Shaping a nanobody against an MmcQ-like protein

The target, an MmcQ-like protein from Burkholderiaceae, has this sequence: MVQKNDVVDDWRAFCLSMPAAIEDMPFGPEVLVYKVAGKVFALLAWQDEPPRMNLKCEPNLALSLRQEYPSVTGGYHMNKKHWNTVQLDGVIDEETIQDWVRASYDLVYLSLPKKIQQQMLSMTYEV

The starting binder is a nanobody: DVQLVESGGGLVQPGGSLRLSCAASESIFSYNLMAWYRQGPGEQRELVAVIFYTGPTIYADSVKGRFTISRDNAKNMVYLLMSNLRPEDTAVYYCNRVKAGPWGQGTQVTVSS

Predicted starting complex, target first:
């Protein structure tokens, strides 16, 4: 059995593995916020039981996921059209949630101005 | 340590086509942005094409309309279809994630009349 702290640390590492991702605590240490170029792509409420993650999602897919997965609800304290909350309760396999984090990151990155997108590619590419 | 293996390079005439492949040595579920790069003789490595996990792409102006990047997430494969090749496309081609790790050996593409 994986301990709760190991699960949270694994998700922190995964979110930080996204290109140019940073971790922030604008609301204190209870919620970890992951950003690319100042825009949020994931929030991790690591002290909740179970932990939960807010992720950006295409609106039609967001509704479909809520119907398919009891552990997925409208984004807690977020725009529910574009954000889901995912319970990290072990019911949804880790690989599936990872895909949703990647999709959230893509949506946010691709919403950046084109010039910023190009600058980000240069910065993450350079040694 | 992520191992990246590029293949599919070769000698081709101007106007010709090649399809490059990139295989990861382990699961790449943590890779979101994958890319092809190239390095010509005496030149710095340059970005050629980027593909996002969900499918969107970005191309360098020099290859736009001629090259197509694609990925198969189930197989951890990235491809570069190169069409209408020119002598200036001659380079060693490398793939990597955008937050680049160690480089593979690359695959040589030579466009020569």
């Amino acid at each position: 059995m994986v301990q709760k702290n190991d699960v949270v640390d694994d998700w922190r590492a995964f979110c930080l593995s996204m290109p140019a991702a940073i971790e922030d605590m604008p609301f204190g240490p209870e919620v970890l916020v992951y950003k690319v170029a100042g825009k949020v792509f994931a929030l991790l409420a690591w002290q909740d039981e179970p932990p939960r993650m807010n992720l950006k999602c295409e609106p039609n897919l967001a509704l479909s996921l809520r119907q398919e997965y009891p552990s997925v609800t409208g984004g807690y304290h977020m725009n529910k059209k574009h954000w889901n909350t995912v319970q990290l309760d072990g019911v949804i396999d880790e690989e599936t949630i990872q895909d949703w984090v990647r999709a959230s990151y893509d949506l946010v990155y691709l919403s950046l101005p084109k010039k910023i997108q190009q600058q980000m590619l240069s910065m993450t590419y350079e040694v | 340590d992520v191992q990246l293996v590029e293949s599919g390079g070769g000698l081709v005439q101007p106007g010709g086509s090649l399809r490059l492949s990139c295989a990861a040595s382990e699961s790449i579920f943590s890779y979101n942005l994958m890319a092809w790069y190239r390095q010509g003789p005496g030149e710095q490595r340059e970005l050629v094409a980027v593909i996002f996990y969900t499918g969107p792409t970005i191309y360098a102006d020099s290859v736009k309309g001629r090259f197509t990047i694609s990925r198969d997430n189930a197989k951890n494969m990235v491809y570069l279809l190169m069409s209408n090749l020119r002598p200036e496309d001659t380079a060693v081609y490398y793939c990597n994630r955008v937050k680049a790790g160690p480089w593979g050996q690359g695959t040589q593409v030579t466009v020569s009349s």

Residues are numbered sequentially along each chain, without an antibody numbering scheme. The site is a mostly helical surface where the target's charged Asp99, Arg102 and Asp106 lie alongside Ala103, Tyr105, Tyr109, Leu110 and Leu121. The nanobody meets it with its three binding loops (CDR1, CDR2 and CDR3) and some framework. All structures here, and all judgments of whether binding rises, falls or holds, come from computation rather than measurement. Each round mutates the best design so far and is compared with it.

Does Y53L tend to improve or spoil binding? It is predicted to spoil it badly. In CDR2, Tyr53 hydrogen-bonds to the target's Asp99, rests against Asp99 and Arg102, and makes a backbone hydrogen bond to Asp106. With leucine, no reliable pose emerges. The missing ring and hydroxyl are a likely cause, and Tyr53 stays.

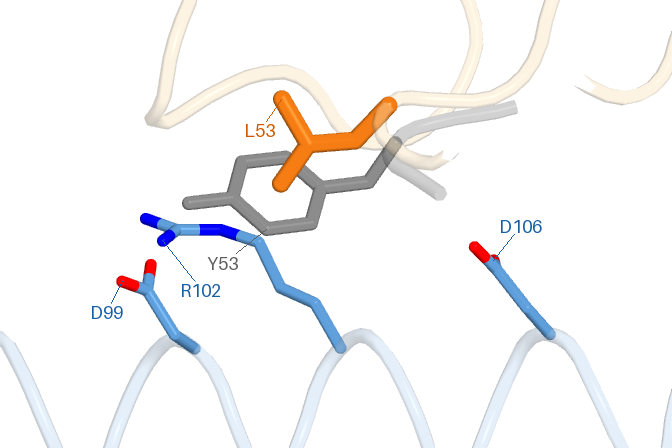
Y53L near Asp99, Arg102 and Asp106, with the old side chain gray, the new one orange and target residues blue. The close-ups each come from a single predicted structure, whose polar contacts are dashed; the discussion ignores those that don't recur across predictions.

Would the V98T variant bind less well than the best design so far? Yes, it is expected to. Val98 in CDR3 lies against the target's Leu121, while the threonine variant has no trustworthy pose. The two side chains are similar in shape, so the cost probably comes from putting a hydroxyl into a greasy contact.

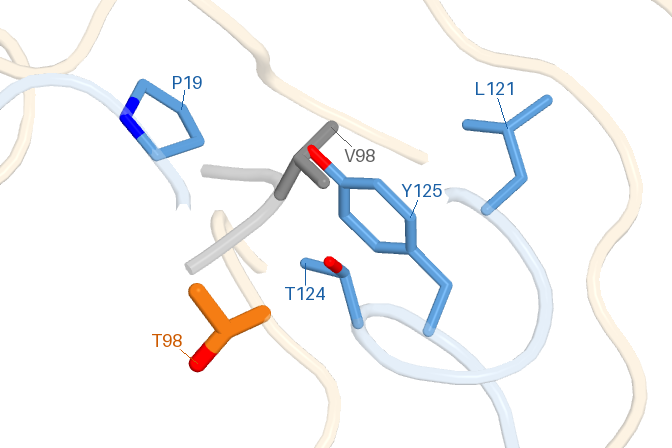
V98T with the target's Pro19, Leu121, Thr124 and Tyr125.

Would you expect I28D to loosen the binder's hold? No, the modelled hold tightens. Neither isoleucine nor aspartate at this CDR1 position keeps a steady contact with the target, so contacts do not explain the gain. Asp28 is carried forward.

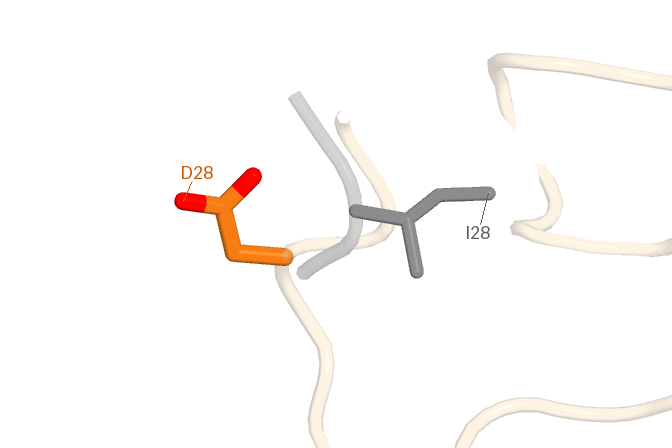
I28D, with no target residue near enough to draw.

What's the binding verdict on S30W? No real change is predicted. Ser30 in CDR1 makes a backbone hydrogen bond to the target's Arg102, whereas tryptophan makes no lasting contact. That bond appears dispensable, but the bulk brings no benefit, so serine remains.

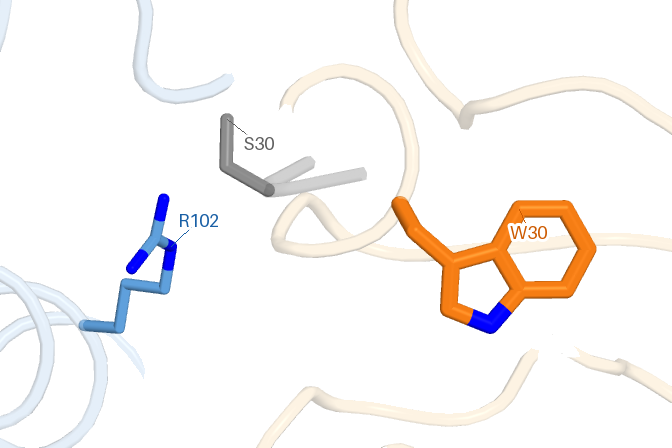
S30W beside the target's Arg102.

Would V50H hurt how the binder sticks? Yes, it is predicted to hurt a great deal. Val50 in CDR2 also leans on the target's Leu121, and with histidine the complex cannot be placed with confidence. A larger, polar ring probably fits poorly against that leucine.

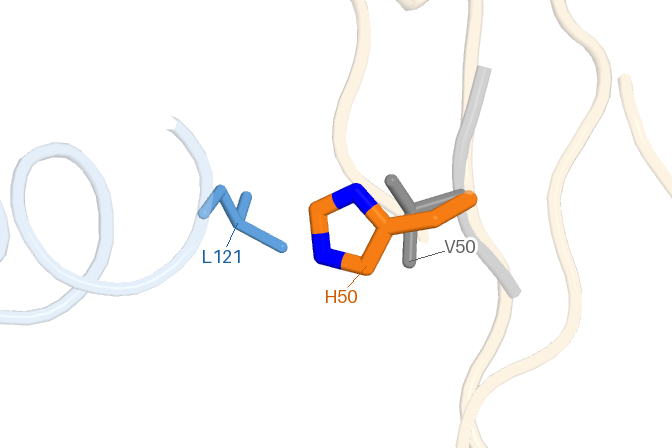
V50H beside the target's Leu121.

Does Y31S + K99N tend to improve or spoil binding? The prediction is that it improves it. In CDR1, Tyr31 grazes the target's Ser17 and Arg102, and Ser31 grazes Pro19 and Arg102. In CDR3, a faint contact from Lys99 to the target's Thr124 gives way to one from Asn99 to Ala20. The binder's Asn32 also gains a hydrogen bond to Arg102, which may account for the improvement. Neither mutation can be credited alone, and both are kept.

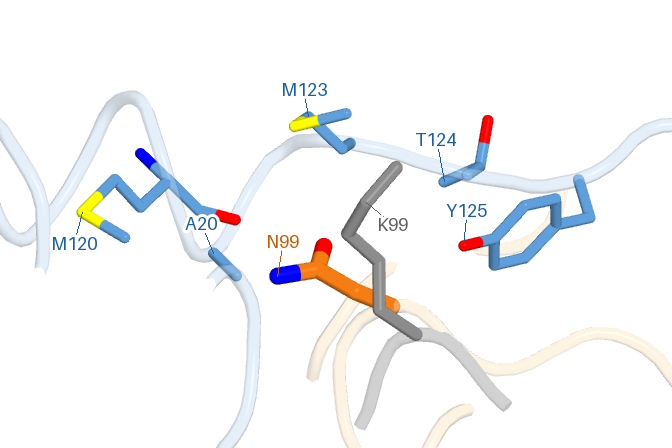
K99N with the target's Ala20, Met120, Met123, Thr124 and Tyr125.

Would Y53K + T54F bind less well than the best design so far? Yes, far less well by prediction. Besides replacing Tyr53, this removes Thr54 in CDR2, which nestles against the target's Ala103 and Asp106 and hydrogen-bonds to Asp106 through both backbone and side chain. No dependable pose results. Lysine might in principle pair with the target's Asp99, but phenylalanine has no hydroxyl to offer Asp106. The blame cannot be divided between them.

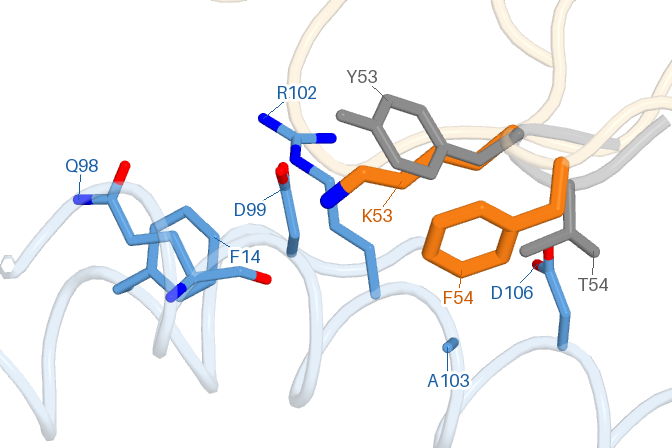
Y53K + T54F laid onto the earlier pose, near the target's Asp99, Arg102, Ala103 and Asp106.

Would you expect S30P to loosen the hold? No, the computed hold is about the same. Ser30 now hydrogen-bonds to the target's Arg102, and proline reaches the same residue through its backbone. The serine hydroxyl seems unnecessary, though with nothing gained, proline is not adopted.

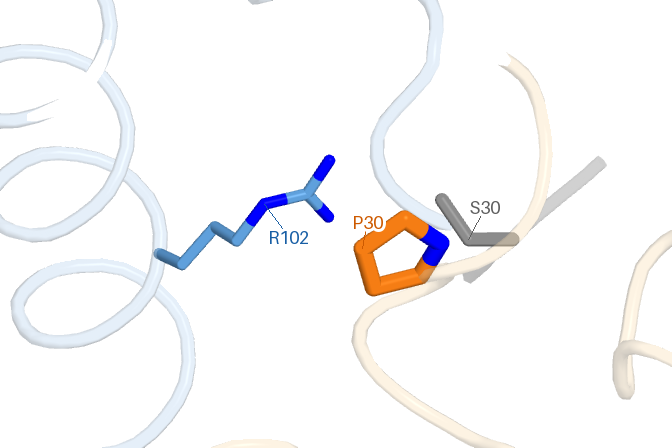
S30P beside the target's Arg102.

What's the binding verdict on V50Y + F52H? It is very unfavorable, with much weaker binding predicted. Val50 meets the target's Leu121, and Phe52 in CDR2 lies across Asp106, Tyr109 and Leu110. The variant finds no convincing pose. Crowding at position 50, added polarity at 52, or both could be responsible.

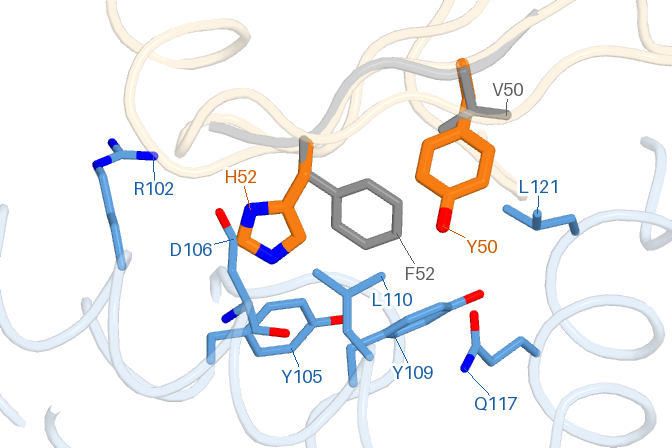
V50Y + F52H laid onto the earlier pose, near target residues including Asp106, Tyr109, Leu110 and Leu121.

Would L33T hurt how the binder sticks? Yes, severely, according to the prediction. Leu33 in CDR1 sits against the target's Pro19, Tyr105 and Tyr109, while threonine only brushes Asp106. The neighboring Asn32 also loses its hydrogen bonds to the target's Arg102 and its packing with Tyr105. A short, polar side chain seems unable to fill this space and keep the loop seated.

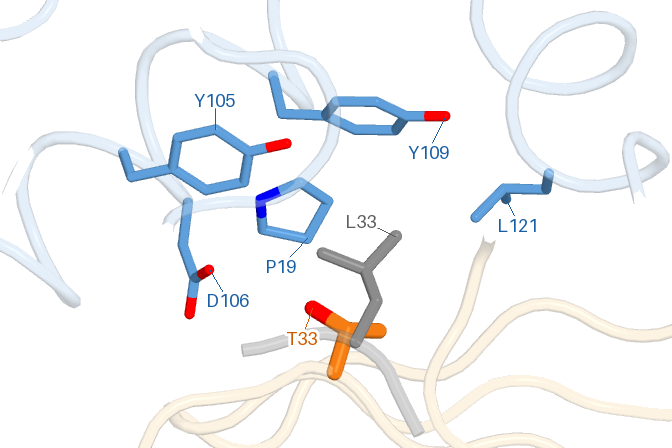
L33T with the target's Pro19, Tyr105, Asp106, Tyr109 and Leu121.

Does L33W tend to improve or spoil binding? It is expected to spoil it markedly. Tryptophan keeps leucine's contacts with the target's Pro19 and Tyr109 and trades Tyr105 for Leu121. That exchange hardly explains so large a drop. Together with the threonine result, it suggests that size and shape matter here as well as hydrophobicity.

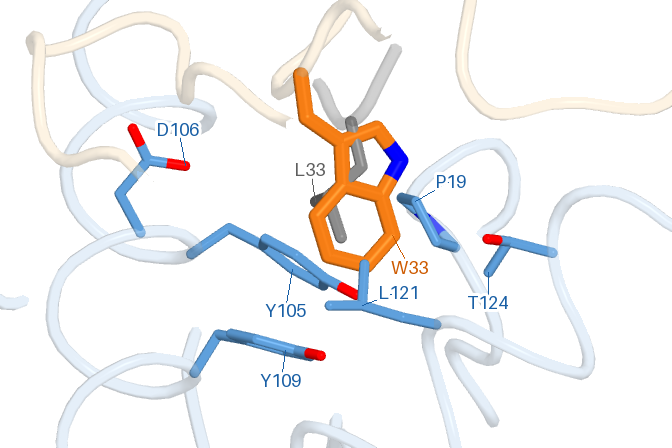
L33W among target residues including Pro19, Tyr105, Tyr109 and Leu121.

Would A100G + G101T bind less well than the best design so far? Yes, weaker binding is predicted. In CDR3, Ala100 just reaches the target's Tyr125 and glycine does not, while position 101 makes no steady contact either way. The binder's Leu33 also slips off the target's Tyr105. Moving a glycine along the loop may change its shape, but the two mutations are not tested separately.

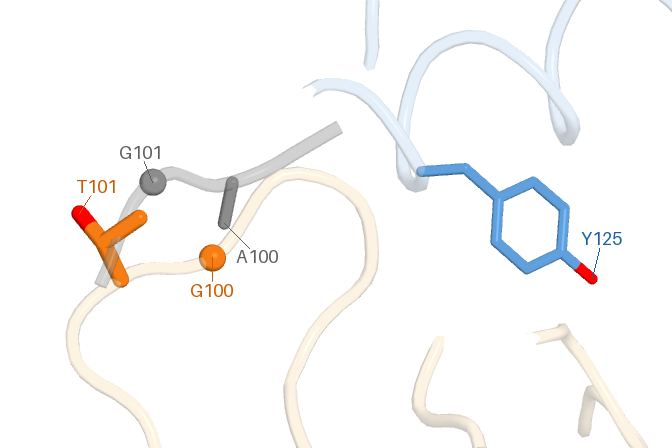
A100G + G101T near the target's Tyr125.

Would you expect S30T to loosen the hold? No, it is predicted to tighten it. Ser30's hydrogen bond to the target's Arg102 disappears, and threonine forms no steady contact in its place, so the contacts leave the gain unexplained. Thr30 joins the best design so far.

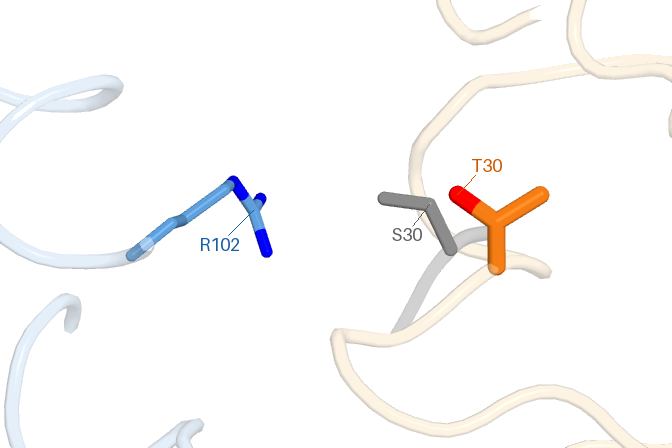
S30T beside the target's Arg102.

What's the binding verdict on S31Y + L33M? It is unfavorable, as modelled binding weakens. Ser31 lightly touches the target's Pro19 and Arg102, and the restored tyrosine lightly touches Glu95 and Arg102. Leu33 now rests on the target's Tyr109, whereas methionine rests on Pro19. Losing Tyr109 may matter, though either mutation could be the cause.

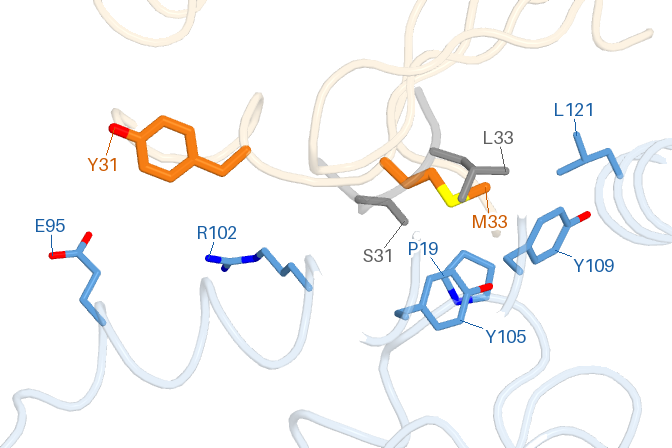
S31Y + L33M among target residues including Pro19, Glu95, Arg102 and Tyr109.

Would F52Y hurt how the binder sticks? Yes, a large loss is predicted. Phe52 covers the target's Asp106, Tyr109 and Leu110, and adding a single hydroxyl leaves no credible pose. The ring probably occupies a snug spot with little room for a polar group, which would fit the earlier histidine variant too.

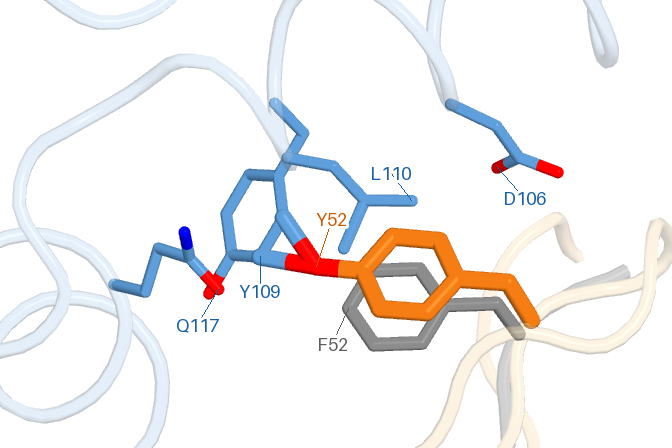
F52Y with the target's Asp106, Tyr109, Leu110 and Gln117.

Does T54K tend to improve or spoil binding? The computed effect is to spoil it heavily. Thr54 fits against the target's Ala103 and hydrogen-bonds to Asp106, while the lysine variant cannot be reliably positioned. A positive charge looks attractive beside an aspartate, but lysine, like phenylalanine earlier, is probably too large for the space.

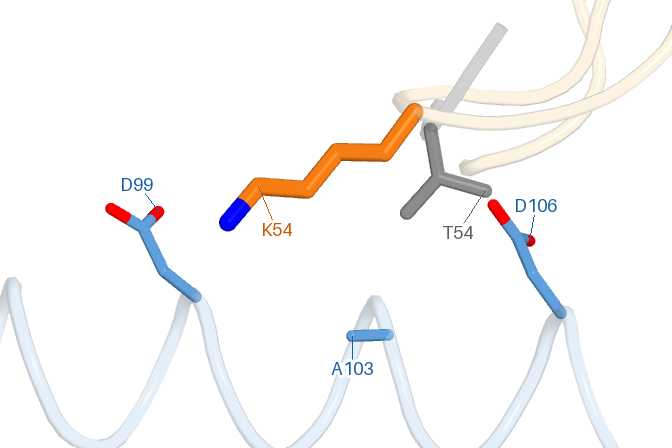
T54K laid onto the earlier pose, near the target's Asp99, Ala103 and Asp106.

Would P56W bind less well than the best design so far? Yes, it is expected to bind much less well. Pro56 in CDR2 presses on the target's Leu110, and tryptophan yields no well-defined pose. The big ring may crowd that contact, or the loop may depend on proline's rigidity.

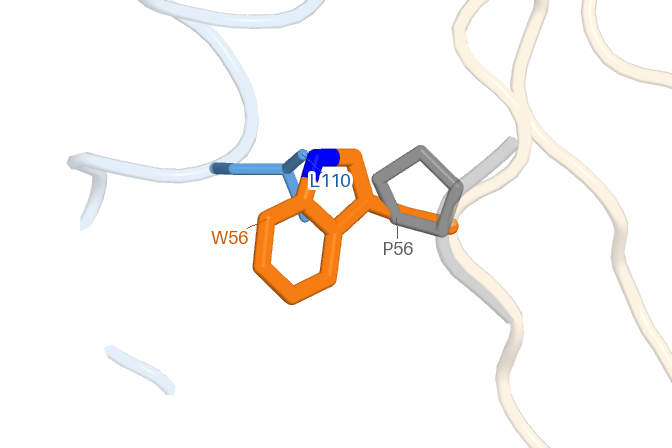
P56W laid onto the earlier pose, beside the target's Leu110.

Would you expect N99S to loosen the hold? Yes, the predicted hold loosens sharply. In the current design, Asn99 hydrogen-bonds to the backbone of the target's Met120 and lies against Met123. With serine the pose shifts, and this residue meets the target's Pro19 instead. Serine may be too short to make asparagine's bond.

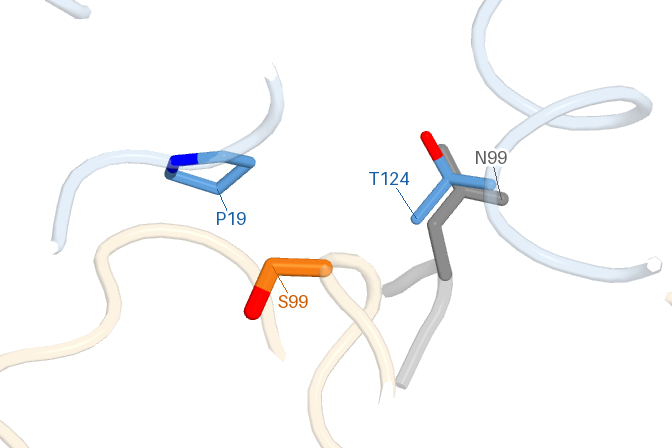
N99S near the target's Pro19 and Thr124, with the old binder laid onto the new pose.

The best design overall carries I28D + S30T + Y31S + K99N. It has a confidently modelled interface and is predicted to bind far better than the start. Its sequence is: DVQLVESGGGLVQPGGSLRLSCAASESDFTSNLMAWYRQGPGEQRELVAVIFYTGPTIYADSVKGRFTISRDNAKNMVYLLMSNLRPEDTAVYYCNRVNAGPWGQGTQVTVSS

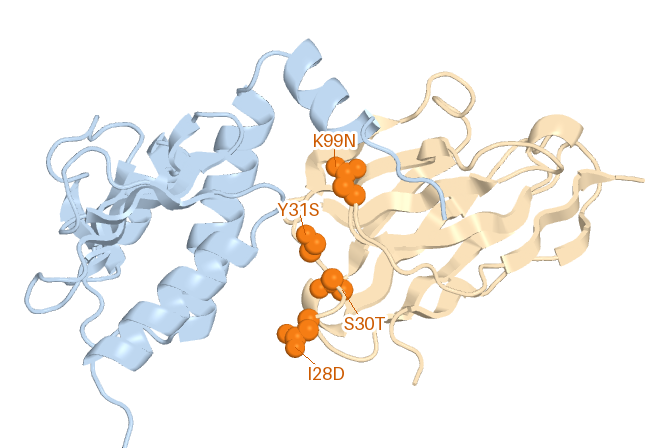
The final complex, with the target pale blue, the binder pale orange and side chains that differ from the start as orange spheres.

For this target, the predictions favor a closely fitted CDR2: Tyr53 reaching the target's Asp99 and Arg102, a small hydroxyl-bearing Thr54 at Ala103 and Asp106, and nonpolar Phe52 and Pro56 against Leu110. They favor compact hydrophobic side chains around the target's Leu121, supplied by Val50 and Val98 along with the untested Leu47 and Ile58. In CDR1, Leu33 suits the target's Tyr109, while Asn32, also untested, hydrogen-bonds to Arg102 and Asp106. In CDR3, Asn99 is preferred for reaching the target's Met120 backbone.

The predictions argue against adding polar groups to the hydrophobic contacts, adding bulk at binder positions 33, 50, 54 or 56, and shortening side chains at 33 or 99. The room for improvement appears at the edge of the interface, where small polar residues in CDR1 are favored despite making little direct contact.